Scientist: The target is a CHAD domain-containing protein from the spider Araneus ventricosus, possibly just one domain of it. The site is a mostly helical surface with an adjoining loop, and the binder is a nanobody.

The target sequence is MNPEITALNRLRGALRQIVTKLKNYIKQGASEDKVVLETKITKVSTIRKKLFDLRKRYYELPPEADLTETDEAIEKMETSLEEMEVSLKYLISKHNIYDKSSKLNIKENKTGKLLRVKLPDIPLPQFTGKYEDFGNFKSQFISLIEDNDGLSNTQKLYYLKSSLTGEAKLIQTADDTYKSKLEALEDRYEKRERLLILKY

The starting nanobody is QVQLVESGGGLVRTGGSLRLSCAASGSISSSYSFKWYRQAPGLQREWIATILRRGTPIYASSVEGRFTGSRENEETVYLYLNNLEPEDTAVYYCEVWSKSERKRYWGQGTQVTVSS

The two are predicted to dock like this:
């Protein structure tokens, strides 16, 4: 056995355990405060740097080394780390939106409940997760929902979730804000590449 | 089945530059990384760069700072060779891992020759 490969495999295993623990934490930690979330996004960045260095060390091994399983394992971890980064950015964005809403909500305390939430009976656009459809979906959704000042952010989030089907519905964000969900969709679908971990 | 075609090699003077390309054809429905290797006469094949699925490059220490990799799309990557030295003379190969086929594919190589 080549002891260098054995040492690298142990490092990979340790990183996989850390990635798994962090992924589980994010699934459970939707209510964490902003400081904790910022610490976790820094942790994700640190792990991505370690994974980058680990790849380089593997690739510098003699060319006879079969790195098929290594490449596959590292690709899975990198995909998980990217999804975690999106989720954490979503959660942090929730705090930023809340800060803005708090300033705007000073105006709302006075007027009582003049609820003019009146979406027309126009069907909401639907998005299944195809790259080519995202531009049209976004434009239609913004026109109907985002530009509607009569809707609260909670209502806008409800309509956004109702518009997602297929792979798009499976995009996980740890916080439940309209802005962060929309940003997660934009990050994933406004580029050519599909970034989704194979789920189907 | 995937076929890889490297191009862009040639003869260049010390200090010169070249752009290599690697184009994949066939069924490459899943995203995967491209790797660049080189082999000088009498030496072992040497890894020099990897272009990840998202386009992020990773470089061997021997070429970092002089070579730049980029990804144009899912089927095509480039390797820009700058400030070439005679020691860079080699056949340059690309290799791709196809996740759906669980198989590696190699190109036939393109010759880069750096003259004094």
């Amino acid at each position: 056995m080549n002891p260098e490969i054995t040492a690298l495999n142990r490092l990979r295993g340790a990183l996989r355990q850390i990635v798994t623990k962090l992924k589980n934490y994010i699934k459970q930690g939707a209510s964490e405060d902003k400081v904790v979330l910022e610490t976790k996004i820094t942790k994700v960045s640190t792990i991505r740097k370690k994974l980058f260095d680990l790849r380089k060390r593997y690739y510098e091994l003699p060319p006879e080394a079969d790195l098929t399983e290594t490449d596959e394992a590292i690709e899975k971890m990198e995909t998980s780390l990217e999804e975690m980064e999106v989720s954490l950015k979503y959660l942090i964005s929730k705090h930023n939106i809340y800060d803005k809403s708090s300033k705007l909500n000073i105006k709302e305390n006075k007027t009582g409940k003049l609820l003019r939430v009146k979406l027309p009976d126009i069907p909401l656009p639907q998005f299944t997760g195809k790259y080519e459809d995202f531009g049209n979906f976004k434009s239609q959704f913004i026109s109907l929902i985002e530009d509607n000042d009569g809707l609260s952010n909670t209502q806008k989030l409800y309509y956004l979730k109702s518009s997602l089907t297929g792979e798009a519905k499976l995009i996980q964000t740890a916080d439940d804000t309209y802005k962060s969900k929309l940003e997660a969709l934009e990050d994933r679908y406004e580029k050519r590449e599909r970034l989704l971990i194979l789920k189907y | 089945q995937v076929q890889l075609v490297e191009s862009g090699g040639g003869l260049v003077r010390t200090g010169g530059s070249l752009r290599l390309s690697c184009a994949a054809s066939g069924s490459i429905s899943s995203s995967y990384s491209f790797k660049w290797y080189r082999q000088a006469p009498g030496l072992q094949r040497e890894w020099i760069a990897t272009i990840l699925r998202r386009g992020t490059p990773i470089y061997a220490s021997s070429v970092e700072g002089r070579f730049t990799g980029s990804r144009e799309n899912e089927e095509t990557v480039y390797l820009y060779l700058n400030n070439l030295e005679p020691e860079d003379t080699a056949v340059y190969y690309c290799e791709v891992w196809s996740k759906s086929e669980r198989k590696r594919y190699w190109g036939q190589g393109t010759q880069v020759t750096v003259s004094s």

Colleague: Every structure and binding effect here is a computational prediction, with no experimental measurement behind it. Numbering runs sequentially along each chain, without an antibody scheme. Each mutant is compared with the parent sequence, meaning the best design so far.

Scientist: The binder's R104, in CDR3, only grazes target L67. With R104Y, would binding suffer?

Colleague: No, it is predicted to hold steady. The tyrosine packs against target T68 and hydrogen-bonds to D71, but those contacts bring no clear gain, so the parent stays.

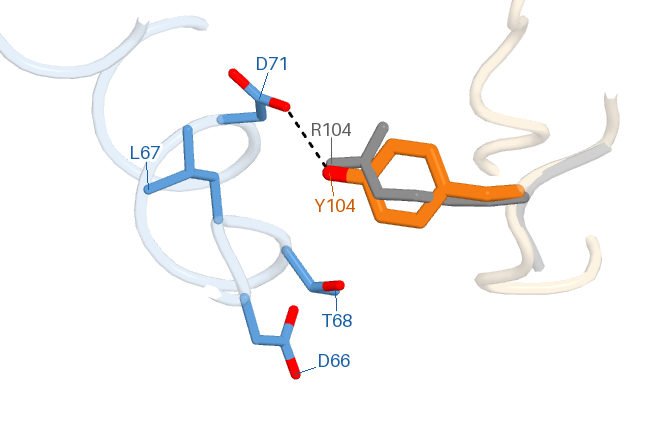
R104Y near target D66, L67, T68 and D71, with the old side chain gray, the new one orange and target residues blue. Only one of the repeated predictions is pictured each time, with dashes for its possible hydrogen bonds; the text counts only contacts that most of the models share.

Scientist: In CDR2, R53 forms a salt bridge with target E75. Which way does affinity move with R53N?

Colleague: Nowhere, in the prediction. The asparagine has no lasting contact and the binder shifts, so that bridge seems dispensable in this parent, which we keep.

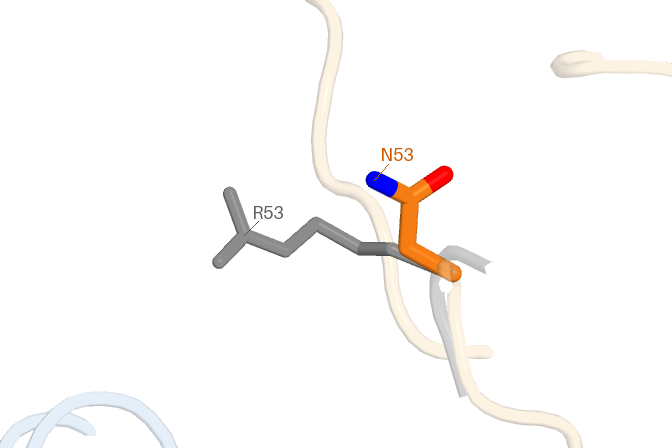
R53N, with no target residue close enough to be drawn.

Scientist: CDR3's R102 pairs with target E72. Does R102N improve on the parent?

Colleague: No, predicted binding is on a par, and the swap is not kept. The asparagine just brushes target T68. Exposed salt bridges often contribute little because water competes for both charges, which may apply here.

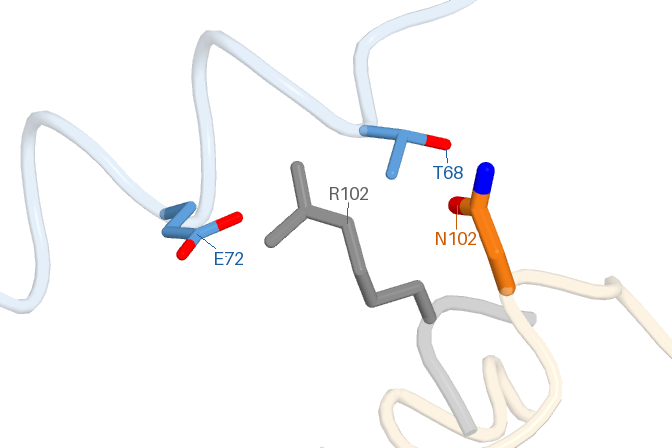
R102N beside target T68 and E72.

Scientist: L52 in CDR2 rests against target R55. Does the L52G mutant hold on as well?

Colleague: No, it is predicted to hold less well. Glycine makes no stable contact, the pose moves, and the binder's W47 loses its packing on target K56. Leucine probably helps seat the binder by lying along the arginine's hydrocarbon stem, so it stays.

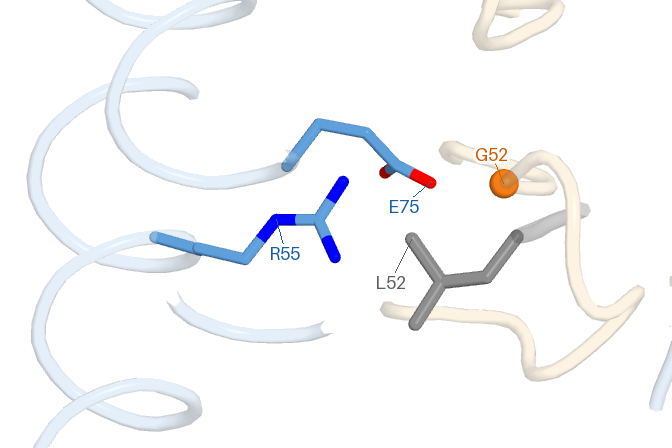
L52G beside target R55 and E75.

Scientist: Consider K35E, R53T, I58Y and Y59F together. In CDR1, K35 packs on target Y59 and bridges to D71. In CDR2, R53 pairs with target E75, I58 lies against target F52, R55 and K56, and the binder's Y59 makes a backbone hydrogen bond to target K56. Would binding suffer?

Colleague: Yes, severely in the prediction, with no reliable placement of the binder. Putting glutamate opposite target D71 could turn attraction into repulsion, but no swap can be blamed alone. All are dropped.

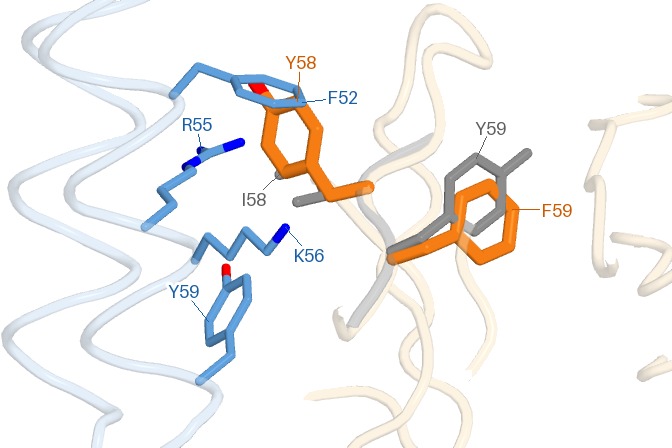
I58Y and Y59F laid onto the earlier pose, near target F52, R55, K56 and Y59.

Scientist: What about L52Q, R54Y, W97I and R104H? L52 and R54, in CDR2, pack on target R55 and L195 respectively. In CDR3, W97 packs on target T68 and R104 grazes L67. Which way does affinity go?

Colleague: Sharply downward, as computed, so the parent stands. No trustworthy pose emerges, leaving no contacts to explain it. Making position 52 polar while shrinking 97 may remove too much nonpolar packing.

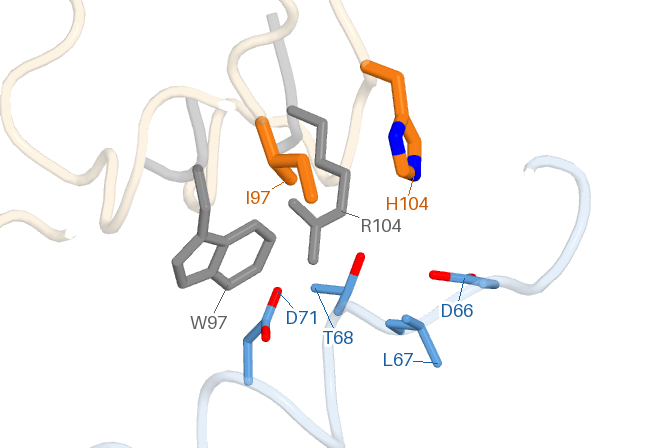
R104H and W97I near target D66, L67, T68 and D71.

Scientist: Take L52W, W97Q, R102K and R104A. The old residues meet target R55, T68, E72 and, faintly, L67, in that order. Is binding improved over the parent?

Colleague: No, predicted binding declines steeply, and the model cannot place the binder with confidence. Tryptophan may crowd position 52, and glutamine offers less packing surface at 97, but their effects can't be separated. None is kept.

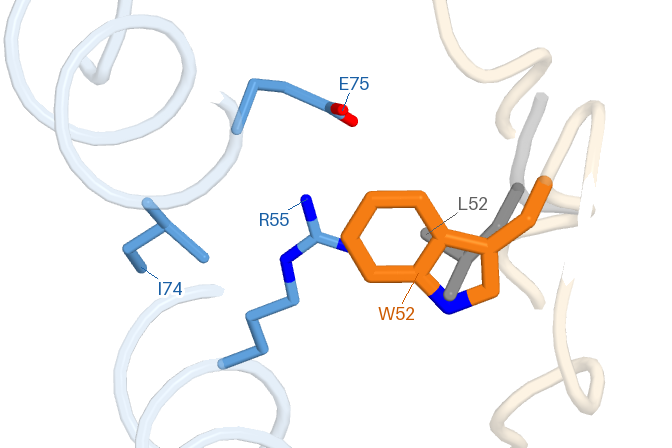
L52W laid onto the earlier pose, near target R55, I74 and E75.

Scientist: Now I28T, T56S, R102S and R104Y. I28, in CDR1, has no regular contact, and T56, in CDR2, skims target F52. R102 pairs with target E72, and R104 grazes L67. Does this mutant hold on as well?

Colleague: Yes, about equally in the prediction, so the parent remains. T28 stays clear, S56 still skims target F52, S102 loses the bridge, and Y104 packs on target T68. That fits the tolerance seen with single swaps at 102 and 104.

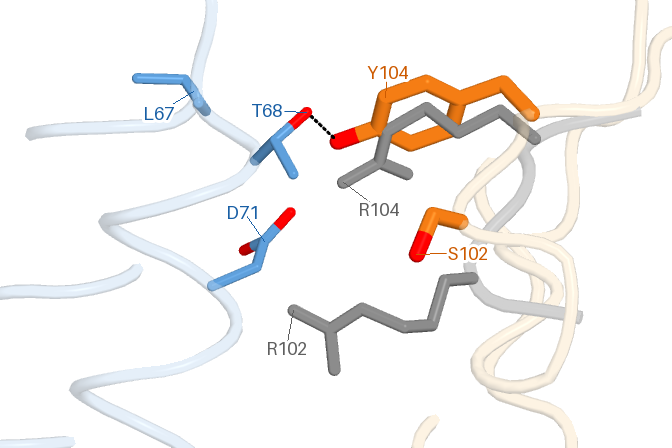
R104Y and R102S near target L67, T68 and D71.

Scientist: S33 in CDR1 makes no consistent contact with the target. Would S33L hurt binding?

Colleague: No, binding is predicted to improve. Leucine packs against target D71, the pose adjusts, and the binder's R104 gains a salt bridge to target D66. Leucine likely fills space that serine cannot reach, since even an acidic patch offers carbon atoms to pack against. This becomes the parent sequence.

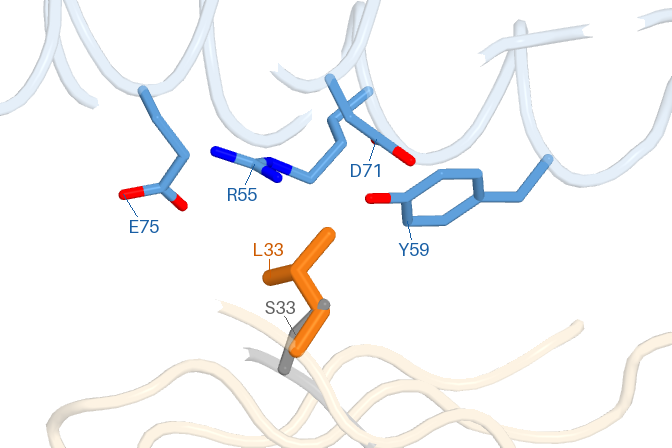
S33L among target R55, Y59, D71 and E75.

Scientist: From there, try L33R, L52D, R54Y and P57M. L33 packs on target D71 and L52 on R55. R54 now packs and pairs with target E82, while P57 in CDR2 brushes target F52. Where does affinity move?

Colleague: Downward, in the prediction, so we keep the parent. R33 and D52 retain their packing and form salt bridges with target D71 and R55. Y54 only grazes target E75 and T79, and M57 still brushes F52. As the pose shifts, the binder's R53 gains packing on target E75, but its S61 loses hydrogen bonds to target E60 and its R104 lets go of target D66. The new charge pairs apparently don't repay the losses.

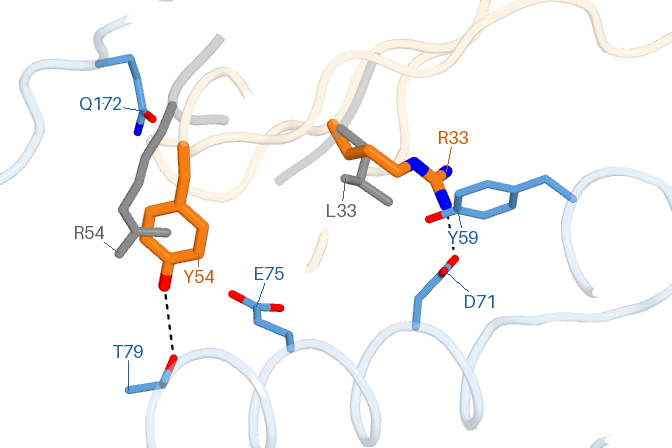
L33R and R54Y near target Y59, D71, E75, T79 and Q172.

Scientist: The binder's W97 lies against target T68. Does W97L bind better than the parent?

Colleague: No, it is predicted to be comparable and isn't adopted. Leucine only lightly touches target T68 and D71, while the binder's R102 regains its bridge to target E72, perhaps offsetting the lost packing.

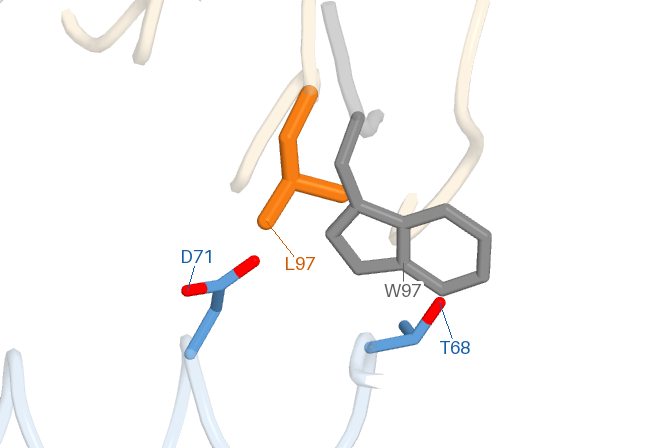
W97L beside target T68 and D71.

Scientist: Next come I28K, I58P, W97F and K99P. I28 has no settled contact, and I58 packs on target F52, R55 and K56. In CDR3, W97 rests on target T68 and K99 on E72. Does the mutant hold on as well?

Colleague: Yes, and even better, as modelled. F97 packs across target T68, D71 and E72. P58 keeps only target F52, P99 just touches E72, and K28 stays clear. In the shifted pose, the binder's R53 gains a hydrogen bond to target T79 and a bridge to E82. However, its R54 nears the like-charged target R48, and its R104 loses target D66. The smaller ring may fit better and the prolines may stiffen the loops, but no swap is isolated. All four enter the new parent.

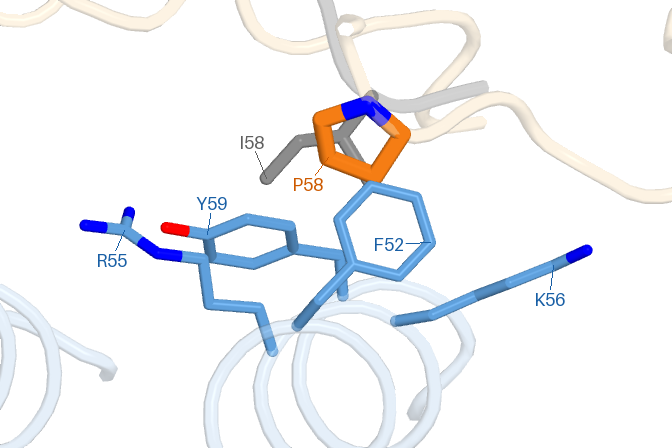
I58P near target F52, R55, K56 and Y59.

Scientist: The binder's L33 now packs on target D71 and E75. Would binding suffer with L33F?

Colleague: Yes, the prediction is weaker binding. Phenylalanine touches the same residues, and the binder's P58 gains packing on target Y59. But its R53 loses target T79 and E82, even as R54 escapes target R48. The bulkier ring probably disturbs how CDR2 sits, so leucine stays.

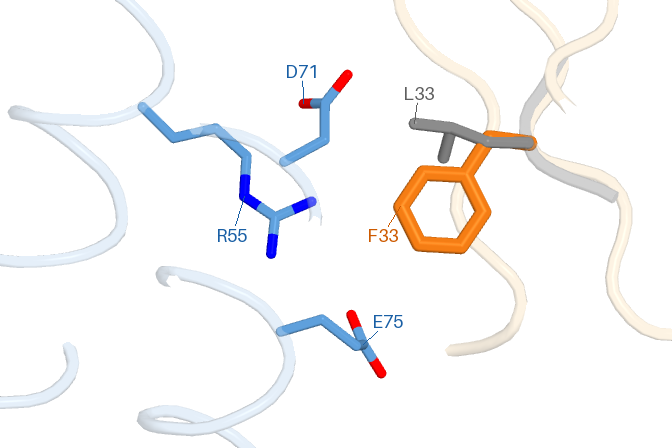
L33F beside target R55, D71 and E75.

Scientist: Within CDR2, consider L52I, R53W, R54V and T56R. L52 packs on target R55. R53 bridges to target E75 and E82 and hydrogen-bonds to T79. R54 packs on target E82 and pairs with E85, close to R48. T56 skims target F52. Which way does affinity move?

Colleague: Downward, by prediction, leaving the parent in place. I52 and R56 keep the old contacts and V54 still packs on target E82, but W53 merely grazes target E75. Losing both arginines' salt bridges is a plausible cause. Position 53 tolerated a swap earlier, though it then had a smaller role.

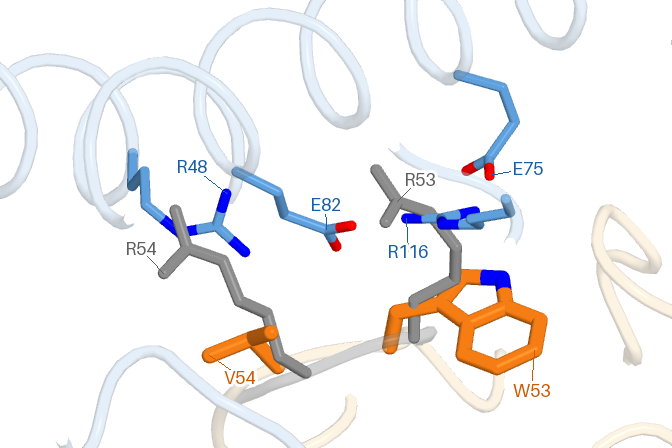
R54V and R53W near target R48, E75, E82 and R116.

Scientist: How about L33G, T50L, F97V and R102G? L33 packs on target D71 and E75, and CDR2's T50 on target Y59. F97 covers target T68, D71 and E72, and R102 packs and pairs with E72. Is binding any better?

Colleague: No, it is computed to be much worse, and the parent stays. G33, V97 and G102 have no lasting contacts, and L50 packs on target R55 instead. The binder's R53 also loses target E75 and T79, while its R54 leaves target R48. Shrinking several side chains together likely hollows out the interface.

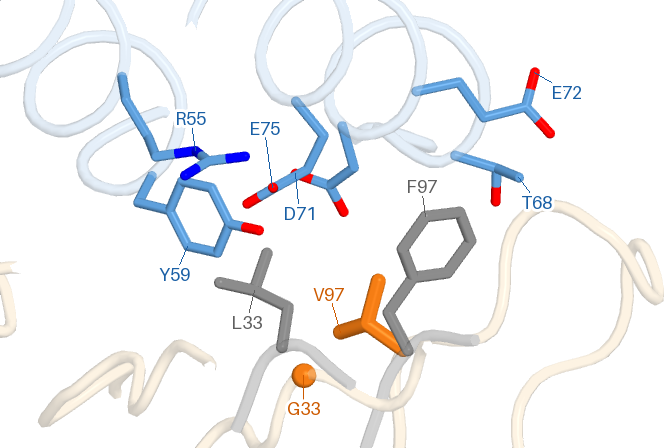
F97V and L33G near target R55, Y59, T68, D71, E72 and E75.

Scientist: Take T50I, L52F, R53G and Y59R. T50 packs on target Y59, L52 on target R55, and R53 engages target E75, T79 and E82. The binder's Y59 backbone bonds to target K56. Does this hold on as well?

Colleague: No, far less well in the prediction, with no dependable pose. Crowding at 50 and 52, or losing R53, could contribute, but the cause is unresolved. These swaps are dropped.

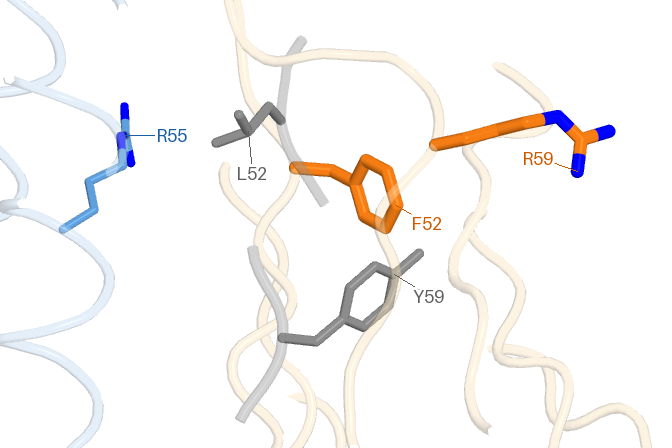
Y59R and L52F laid onto the earlier pose, near target R55.

Scientist: Which design comes out best overall?

Colleague: The one carrying I28K, S33L, I58P, W97F and K99P. It is predicted to bind far better than the start, with moderate confidence in its interface.

Its sequence is QVQLVESGGGLVRTGGSLRLSCAASGSKSSSYLFKWYRQAPGLQREWIATILRRGTPPYASSVEGRFTGSRENEETVYLYLNNLEPEDTAVYYCEVFSPSERKRYWGQGTQVTVSS

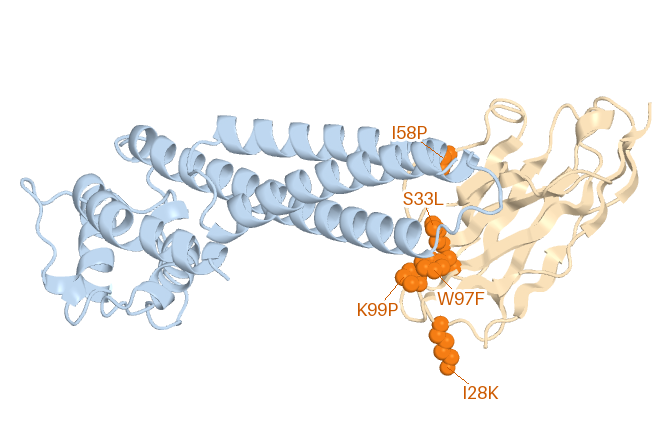
The final complex, with the target pale blue, the binder pale orange and side chains that differ from the start as orange spheres.

Scientist: So what does this target want from a binder?

Colleague: The predictions favor well-fitted nonpolar side chains supported by complementary charges. On the binder, that means leucine at 33 against target D71 and E75, and leucine at 52 against target R55. Position 97 seems to suit a sizeable hydrophobic residue, with phenylalanine in the best design. The binder's K35, R53 and R54 supply positive charge to target D71, E75, E82 and E85, while positions 102 and 104 look more forgiving.

The binder's W47, T50, P58, Y59, S61 and E64 together hold the stretch from target F52 to E60, though none is tested alone in that design. The predictions argue against glycine at 52, an aromatic ring at 33, stripping several contacting side chains at once, and assuming that extra salt bridges can make up for a disturbed fit.